Interviewer: What surface of the target does this nanobody cover?

Designer: Mainly a set of beta strands and their adjoining loops on LptC, a lipopolysaccharide export protein from Saccharospirillum. All structures and binding effects we discuss are computed, not measured.

Interviewer: The target sequence is: MAIWSRRLLWAAALGVLAWVIWWQPVDRERLTTDRLDLPENPPDLYIQQLNQTRFDETGQPVMRTRADTLAYYEADEESLITEPVVNLLNDDPNRSDWRIVSRTATLYNNGDTLFEQDVVVREQTNDMPSVLETEWLKVEQDGAFATTPRPVKLTQGPQIATGVGMDAVLAGDDPVITLKSEVAIRYEADSP

The starting nanobody is: EVQLVESGGGLVQAGGSLRLSCAASGSFFRDGSTRWYRQAPGKQRELVASIFSGGITIYVDSVKGRFTISRDNAENTLYLQMNSLKPEDTAVYYCWDLVDDDRYKEYWGQGTQVTVSS

The two are predicted to dock like this:
């Protein structure tokens, strides 16, 4: 007797899921055919107004991504992202969250992300936030490592560090930064 | 008068390790702009490492993975752990601090000699 009532519950749940899936295909078709200005190499998946949250294995949010568009190309297994805003979240109250913005980003199949054009990485704190600026930044190893061959500028309050090329190890408690060449650190005392 | 005093230098064989210390009197190491520099004979003084108040550490490429800068605020001491030393690390090592008084003065230690033999 209890078994047949459980089968009815599962049948109803499957019916609701099928109805939800069936309801949405019409909107997807209209979106892809009528309102997209597809380039000569159209994507296999196209998302507008991306808003995504990634969680770790304990269920804590570790990253939130917003973007204007995401275009996935199955042949390359790459996604092209426009106007990304990436928030790197930290559950440790002694560590800051970080925000990465740029004009574009490429998400590779191994999870690496390349940010390009007006790249700004900003510490989310009210007290003299650290700000990194560059034109090219690749984030690897699930966010544990970042690198660029391009000029970089790191600021915190009146302190400025510059160099050409940078590696950043982000896995530990505090970032460890290596500047590769043309390294200068200065203090701008006349910049109140 | 003693302001910043380096110690821990010496002669070591290539591949060896040294730990430099920079002890300060007074209100040194208060901000996040404390640094180690070095000067090899006949060369300009160059940055080796810096540590910010938030704990961010910055290194030049030539010491990446081999040197570690750290700070003990309770003992008012700056450290440089140098591992896998090479003959090209031979230099006088200086600690540096920017003291936030009425003028933001730079202060240098006297230097400690590090010599790495092959």
């Amino acid at each position: 007797m209890a078994i047949w009532s459980r089968r009815l519950l599962w049948a109803a749940a499957l019916g609701v899921l099928a109805w939800v899936i069936w309801w949405q295909p019409v909107d997807r078709e209209r979106l892809t055919t009528d309102r997209l200005d597809l380039p000569e190499n159209p994507p296999d998946l196209y998302i507008q107004q991306l808003n995504q949250t990634r969680f770790d294995e304990t269920g804590q949010p570790v990253m939130r991504t917003r973007a204007d568009t995401l275009a996935y190309y199955e042949a390359d297994e790459e996604s092209l992202i426009t106007e990304p805003v990436v928030n790197l979240l930290n559950d440790d109250p002694n560590r800051s969250d970080w925000r990465i913005v740029s004009r574009t980003a490429t998400l590779y199949n191994n999870g690496d992300t390349l940010f390009e054009q007006d790249v700004v990485v900003r510490e989310q704190t009210n007290d003299m936030p650290s700000v990194l600026e560059t034109e090219w930044l690749k984030v690897e190893q699930d966010g544990a490592f970042a690198t660029t061959p391009r000029p970089v500028k790191l600021t915190q309050g009146p302190q400025i560090a510059t160099g050409v090329g940078m590696d950043a190890v982000l896995a530990g408690d505090d970032p460890v930064i290596t500047l590769k060449s043309e390294v200068a650190i200065r203090y701008e005392a006349d910049s109140p | 008068e003693v302001q910043l005093v380096e110690s821990g230098g010496g002669l070591v064989q290539a591949g060896g390790s040294l730990r430099l210390s920079c002890a300060a009197s007074g209100s040194f190491f208060r901000d996040g702009s404390t640094r180690w520099y070095r000067q090899a004979p006949g060369k300009q003084r160059e940055l080796v490492a810096s540590i910010f108040s938030g704990g961010i550490t910055i290194y030049v490429d030539s010491v990446k993975g081999r040197f570690t800068i750290s700070r003990d605020n309770a003992e008012n001491t700056l450290y440089l752990q140098m591992n896998s030393l090479k003959p090209e690390d031979t230099a006088v090592y200086y600690c540096w601090d920017l003291v936030d008084d009425d003028r933001y003065k730079e202060y240098w230690g006297q230097g400690t000699q590090v010599t790495v033999s092959s």

We number sequentially along each chain, without an antibody scheme. What does I58A do in the binder's CDR2?

Designer: Ile58 rests against the target's Leu154 and Leu179. The variant is a far poorer predicted binder, so isoleucine stays. No reliable placement on the target emerges, probably because alanine is too short to cover that hydrophobic patch.

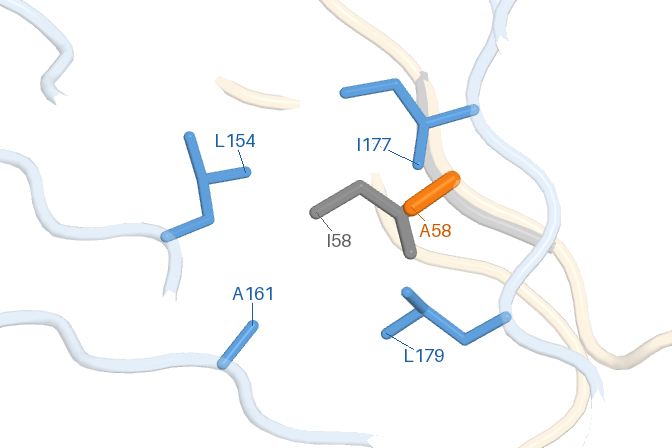
I58A overlaid on the parent's pose near target Leu154 and Leu179, with the old side chain gray, the new orange and target residues blue. Here and below, any dashes link polar atoms that lie close in one sampled model; the text goes by what most predictions agree on, which may be fewer bonds.

Interviewer: And Y59F, next door?

Designer: Tyr59 lies against target Val176 and pairs its backbone with those of Ile177 and Leu179. The mutation is predicted to be beneficial and enters the parent sequence. Phenylalanine keeps those contacts, while binder Phe52 loses target Leu154. The ring seems sufficient without its hydroxyl, but the contacts don't explain the gain.

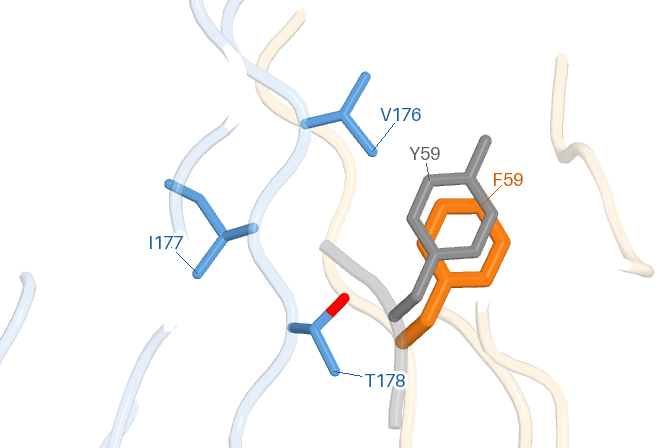
Y59F beside target Val176, Ile177 and Thr178.

Interviewer: What about G32L, in CDR1?

Designer: Gly32 only grazes target Gln159 and Tyr187. Leucine is predicted to be neutral and isn't kept. It finds no lasting partner, which may be why little changes, although binder Ser33 gains a hydrogen bond to target Gln159 and binder Ile58 meets target Ile177.

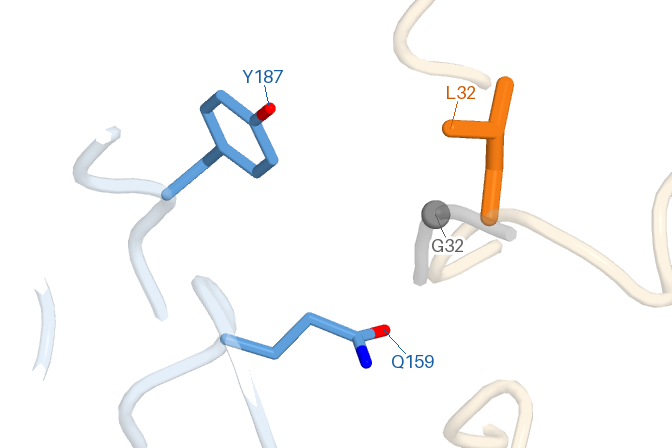
G32L near target Gln159 and Tyr187.

Interviewer: And G32T, replacing the same glycine?

Designer: Predicted binding is about the same, so glycine remains. Threonine does reach target Tyr187, but that contact brings no evident benefit.

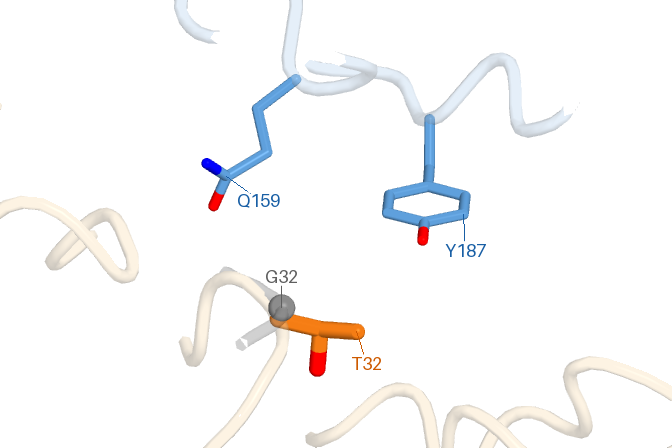
G32T near target Gln159 and Tyr187.

Interviewer: How does S50G fare in CDR2?

Designer: Ser50 makes only glancing contact with target Ile185. Glycine is predicted to be damaging and is dropped. It has no stable target contact, though binder Val60 picks up target Val183. Serine may help hold the local shape, which flexible glycine would loosen.

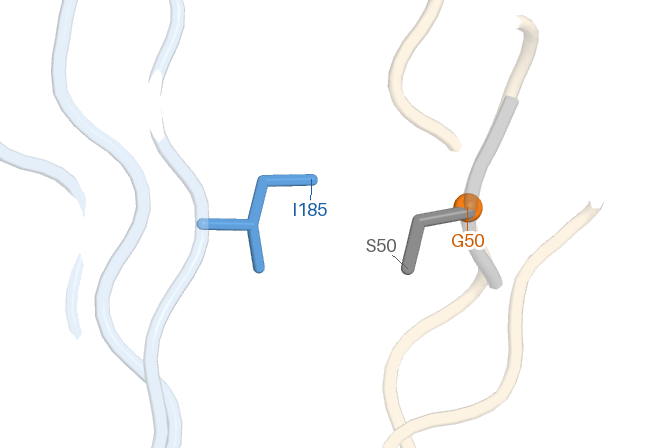
S50G near target Ile185.

Interviewer: Back in CDR1, what does S33D do?

Designer: Ser33 sits against target Gln159, with a backbone hydrogen bond to it. This variant is a far better predicted binder and becomes the parent sequence. Asp33 touches both Gln159 and Tyr187 on the target, without that bond. Its negative charge may suit the site, although no salt bridge to the target appears.

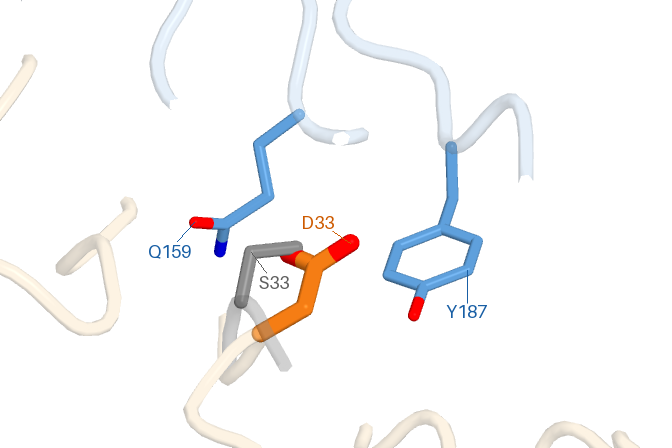
S33D beside target Gln159 and Tyr187.

Interviewer: What happens with I56Y in CDR2?

Designer: Ile56 nestles against target Leu154 and Pro175. Tyrosine is predicted to be strongly deleterious, so the parent sequence stands. The variant has no dependable bound arrangement, suggesting that a long, rigid ring doesn't fit where the compact aliphatic chain does.

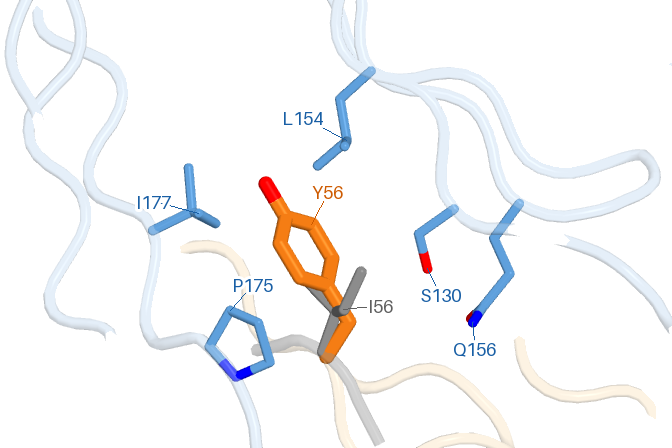
I56Y overlaid on the parent's pose near target Leu154, Gln156 and Pro175.

Interviewer: And G32S?

Designer: Gly32 now just brushes target Gln159. Serine is predicted to be advantageous and is carried forward. It lies against target Tyr187, and binder Asp33 gains a backbone hydrogen bond to target Gln159. Binder Phe52 trades target Ile185 for Leu154. Threonine also reaches Tyr187, so that contact alone is an unlikely explanation. Serine's smaller size may matter, or its new neighbour Asp33.

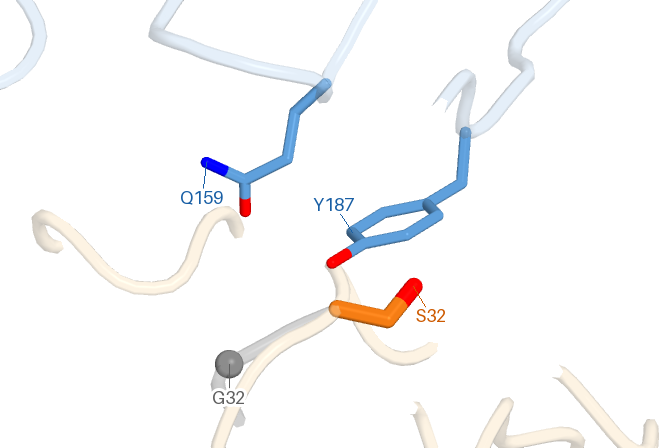
G32S beside target Gln159 and Tyr187.

Interviewer: What does D33Y bring?

Designer: Asp33 holds that backbone bond to target Gln159. Replacing it with tyrosine is predicted to be very damaging, and aspartate stays. The ring contacts target Pro158, Gln159 and Tyr187, and binder Arg35 bonds to Gln159. However, binder Ser32 loses Tyr187, and binder Ser53 exchanges its bonds with Gln159 for a backbone bond to target Gln156. The bulk seems to rearrange this polar network.

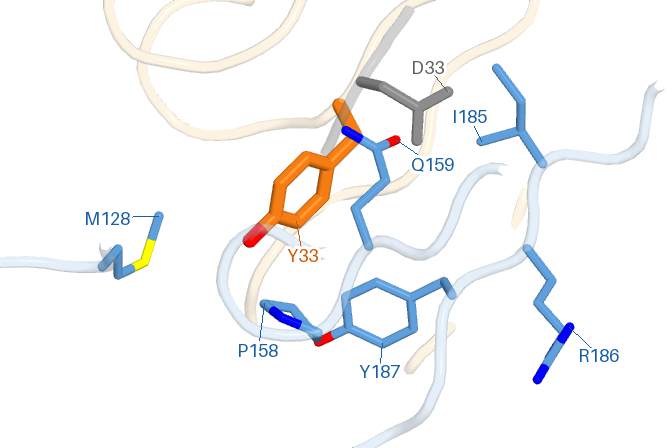
D33Y among target Pro158, Gln159 and Tyr187.

Interviewer: How about T57W in CDR2?

Designer: Thr57 pairs backbone to backbone with target Pro175 and Ile177. The variant is a much poorer predicted binder and is set aside. Tryptophan keeps the pairing, bonds to target Asp174 and leans on Val176, and other contacts appear elsewhere. Yet binder Ser32 loses target Tyr187, and binder Asp33 and Ser53 lose their backbone bonds to target Gln159. Accommodating the ring may shift the whole nanobody.

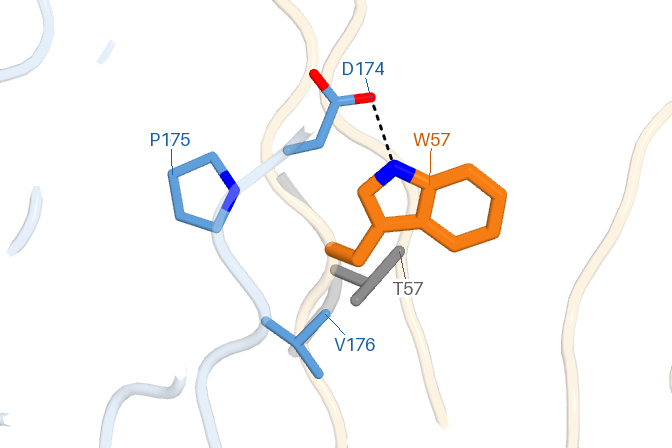
T57W beside target Asp174, Pro175 and Val176.

Interviewer: And D33N, at the aspartate bonded to target Gln159?

Designer: It is predicted to be strongly deleterious and isn't adopted. Asparagine still touches Gln159, but the backbone bond goes, as does binder Ser32's contact with target Tyr187. Since asparagine is nearly the same shape as aspartate, charge is the likely difference.

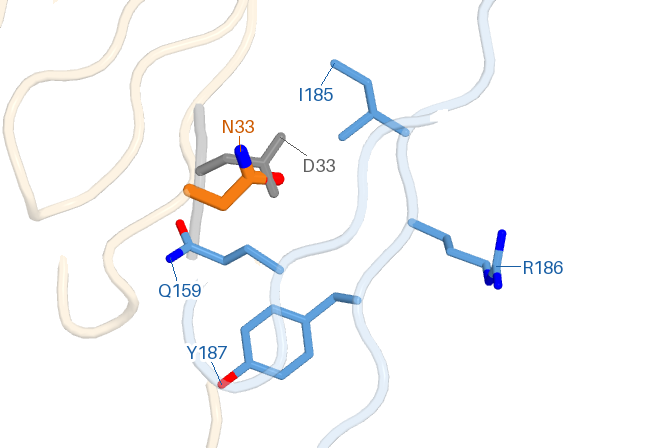
D33N near target Gln159, Arg186 and Tyr187.

Interviewer: What about G55I in CDR2?

Designer: Gly55 scarcely reaches target Asp174. Isoleucine makes a far poorer predicted binder, so glycine is retained. The side chain only skims target Glu123, Asp174 and Pro175. Binder Phe52 gains target Thr155, Ile160 and Ala161, but binder Ser32 leaves Tyr187, and binder Asp33 and Ser53 lose bonds to Gln159. The turn may need a backbone shape that glycine adopts more easily.

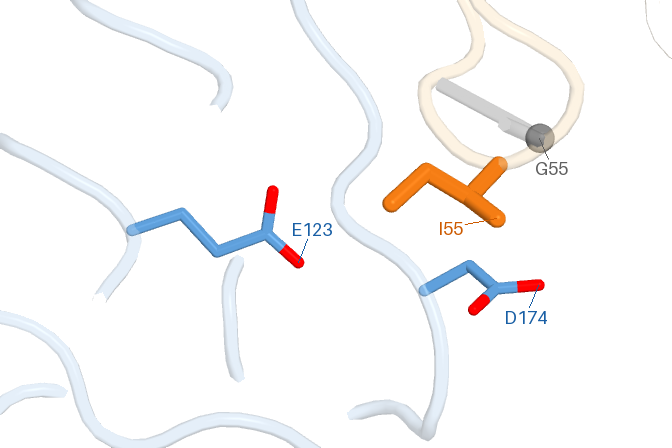
G55I near target Glu123 and Asp174.

Interviewer: What does D33S do, now that position 32 is serine?

Designer: It replaces the aspartate bonded to target Gln159 with the starting residue. That is predicted to be highly damaging, and Asp33 remains. Serine touches Gln159 without the backbone bond, and binder Ser32 loses target Tyr187. This mirrors asparagine and again points to the carboxylate.

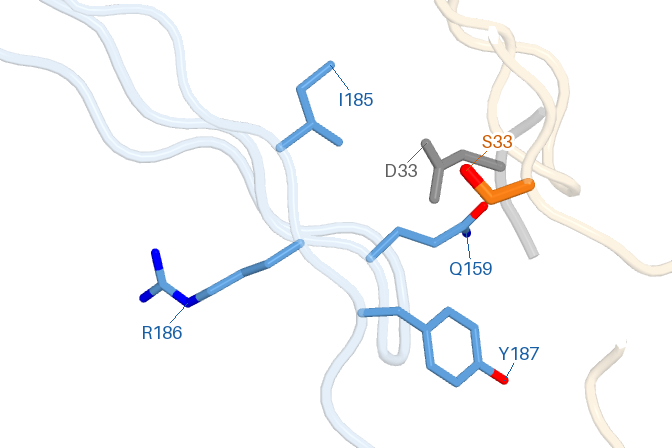
D33S near target Gln159, Arg186 and Tyr187.

Interviewer: And S50M, at the serine that grazes target Ile185?

Designer: Methionine is predicted to be severely deleterious and is discarded. It presses on Ile185 and contacts form elsewhere, but binder Arg35 loses its hydrogen bond to that residue's backbone. Binder Ser32 also loses target Tyr187, and binder Asp33 its bond to Gln159. Taken with glycine, this suggests the position needs a side chain, but a small one.

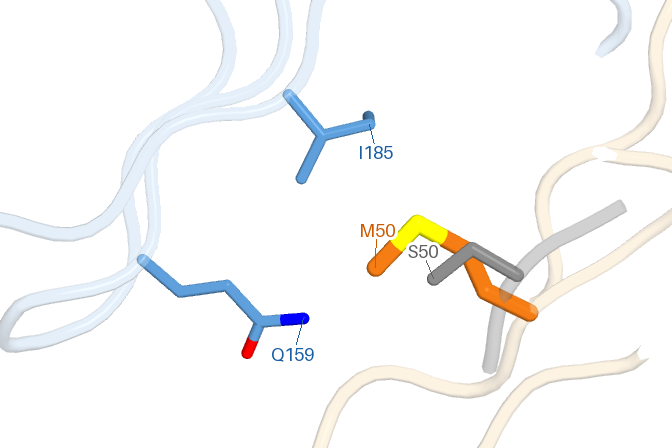
S50M beside target Gln159 and Ile185.

Interviewer: How does F59S fare?

Designer: Phe59 covers target Val176 and pairs with the backbones of Ile177 and Leu179. The variant is a much poorer predicted binder, leaving the parent sequence unchanged. Its position on the target becomes uncertain. Serine could make the same backbone bonds, so the ring shared by tyrosine and phenylalanine probably supports the pairing.

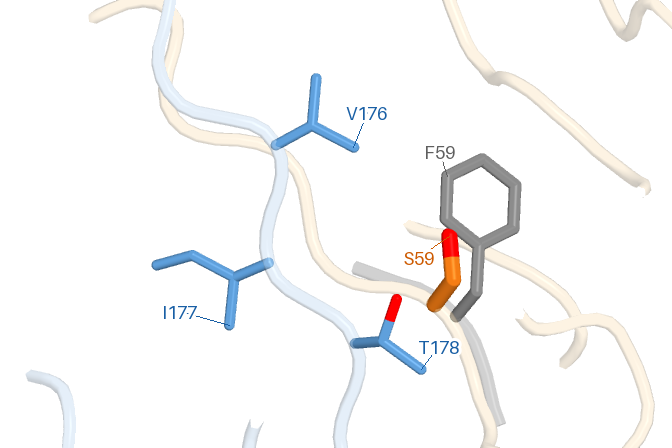
F59S overlaid on the parent's pose near target Val176, Ile177 and Thr178.

Interviewer: What about L98V in CDR3?

Designer: Leu98 rests on target Tyr187. Valine is predicted to be tolerated, with no clear gain, so leucine stays. The shorter chain has no persistent target contact, suggesting that this one contributes little.

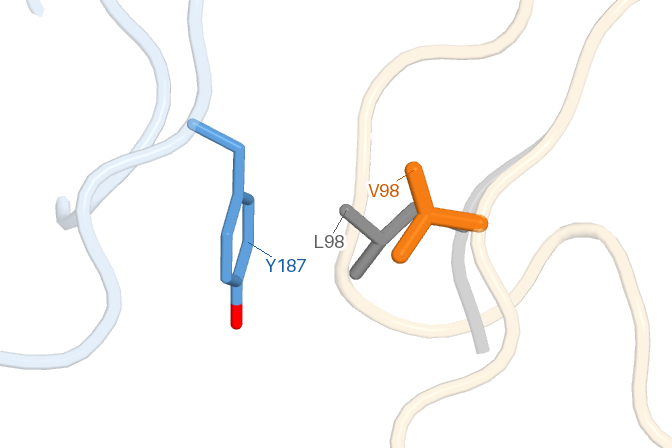
L98V near target Tyr187.

Interviewer: Which design comes out best overall?

Designer: The one carrying Y59F, S33D and G32S. It is a far better predicted binder than the start, with a confidently modelled interface. Its sequence is: EVQLVESGGGLVQAGGSLRLSCAASGSFFRDSDTRWYRQAPGKQRELVASIFSGGITIFVDSVKGRFTISRDNAENTLYLQMNSLKPEDTAVYYCWDLVDDDRYKEYWGQGTQVTVSS

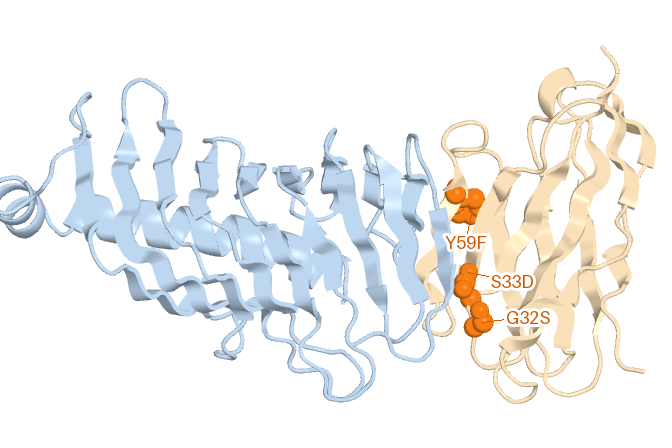
The final complex, with the target pale blue, the binder pale orange and the side chains from G32S, S33D and Y59F as orange spheres.

Interviewer: So what does this target want from a binder?

Designer: The predictions favor backbone pairing of binder Thr57, Phe59 and Asp61 with target Pro175, Ile177 and Leu179, supported by hydrophobic side chains. That means isoleucine at binder positions 56 and 58 and an aromatic ring, preferably phenylalanine, at 59. Binder Lys64 adds a salt bridge to target Asp167, though no variant tests it.

Around target Gln159 and Tyr187, they favor small polar residues on the binder: serine at 32 and especially aspartate at 33. Binder Leu98 seems less critical. They also favor keeping serine at 50 and glycine at 55. They disfavor cutting back 58 or 59 to a small residue, removing the charge at 33, and the bulkier replacements tried at 33, 50, 55, 56 and 57, even where those create new contacts.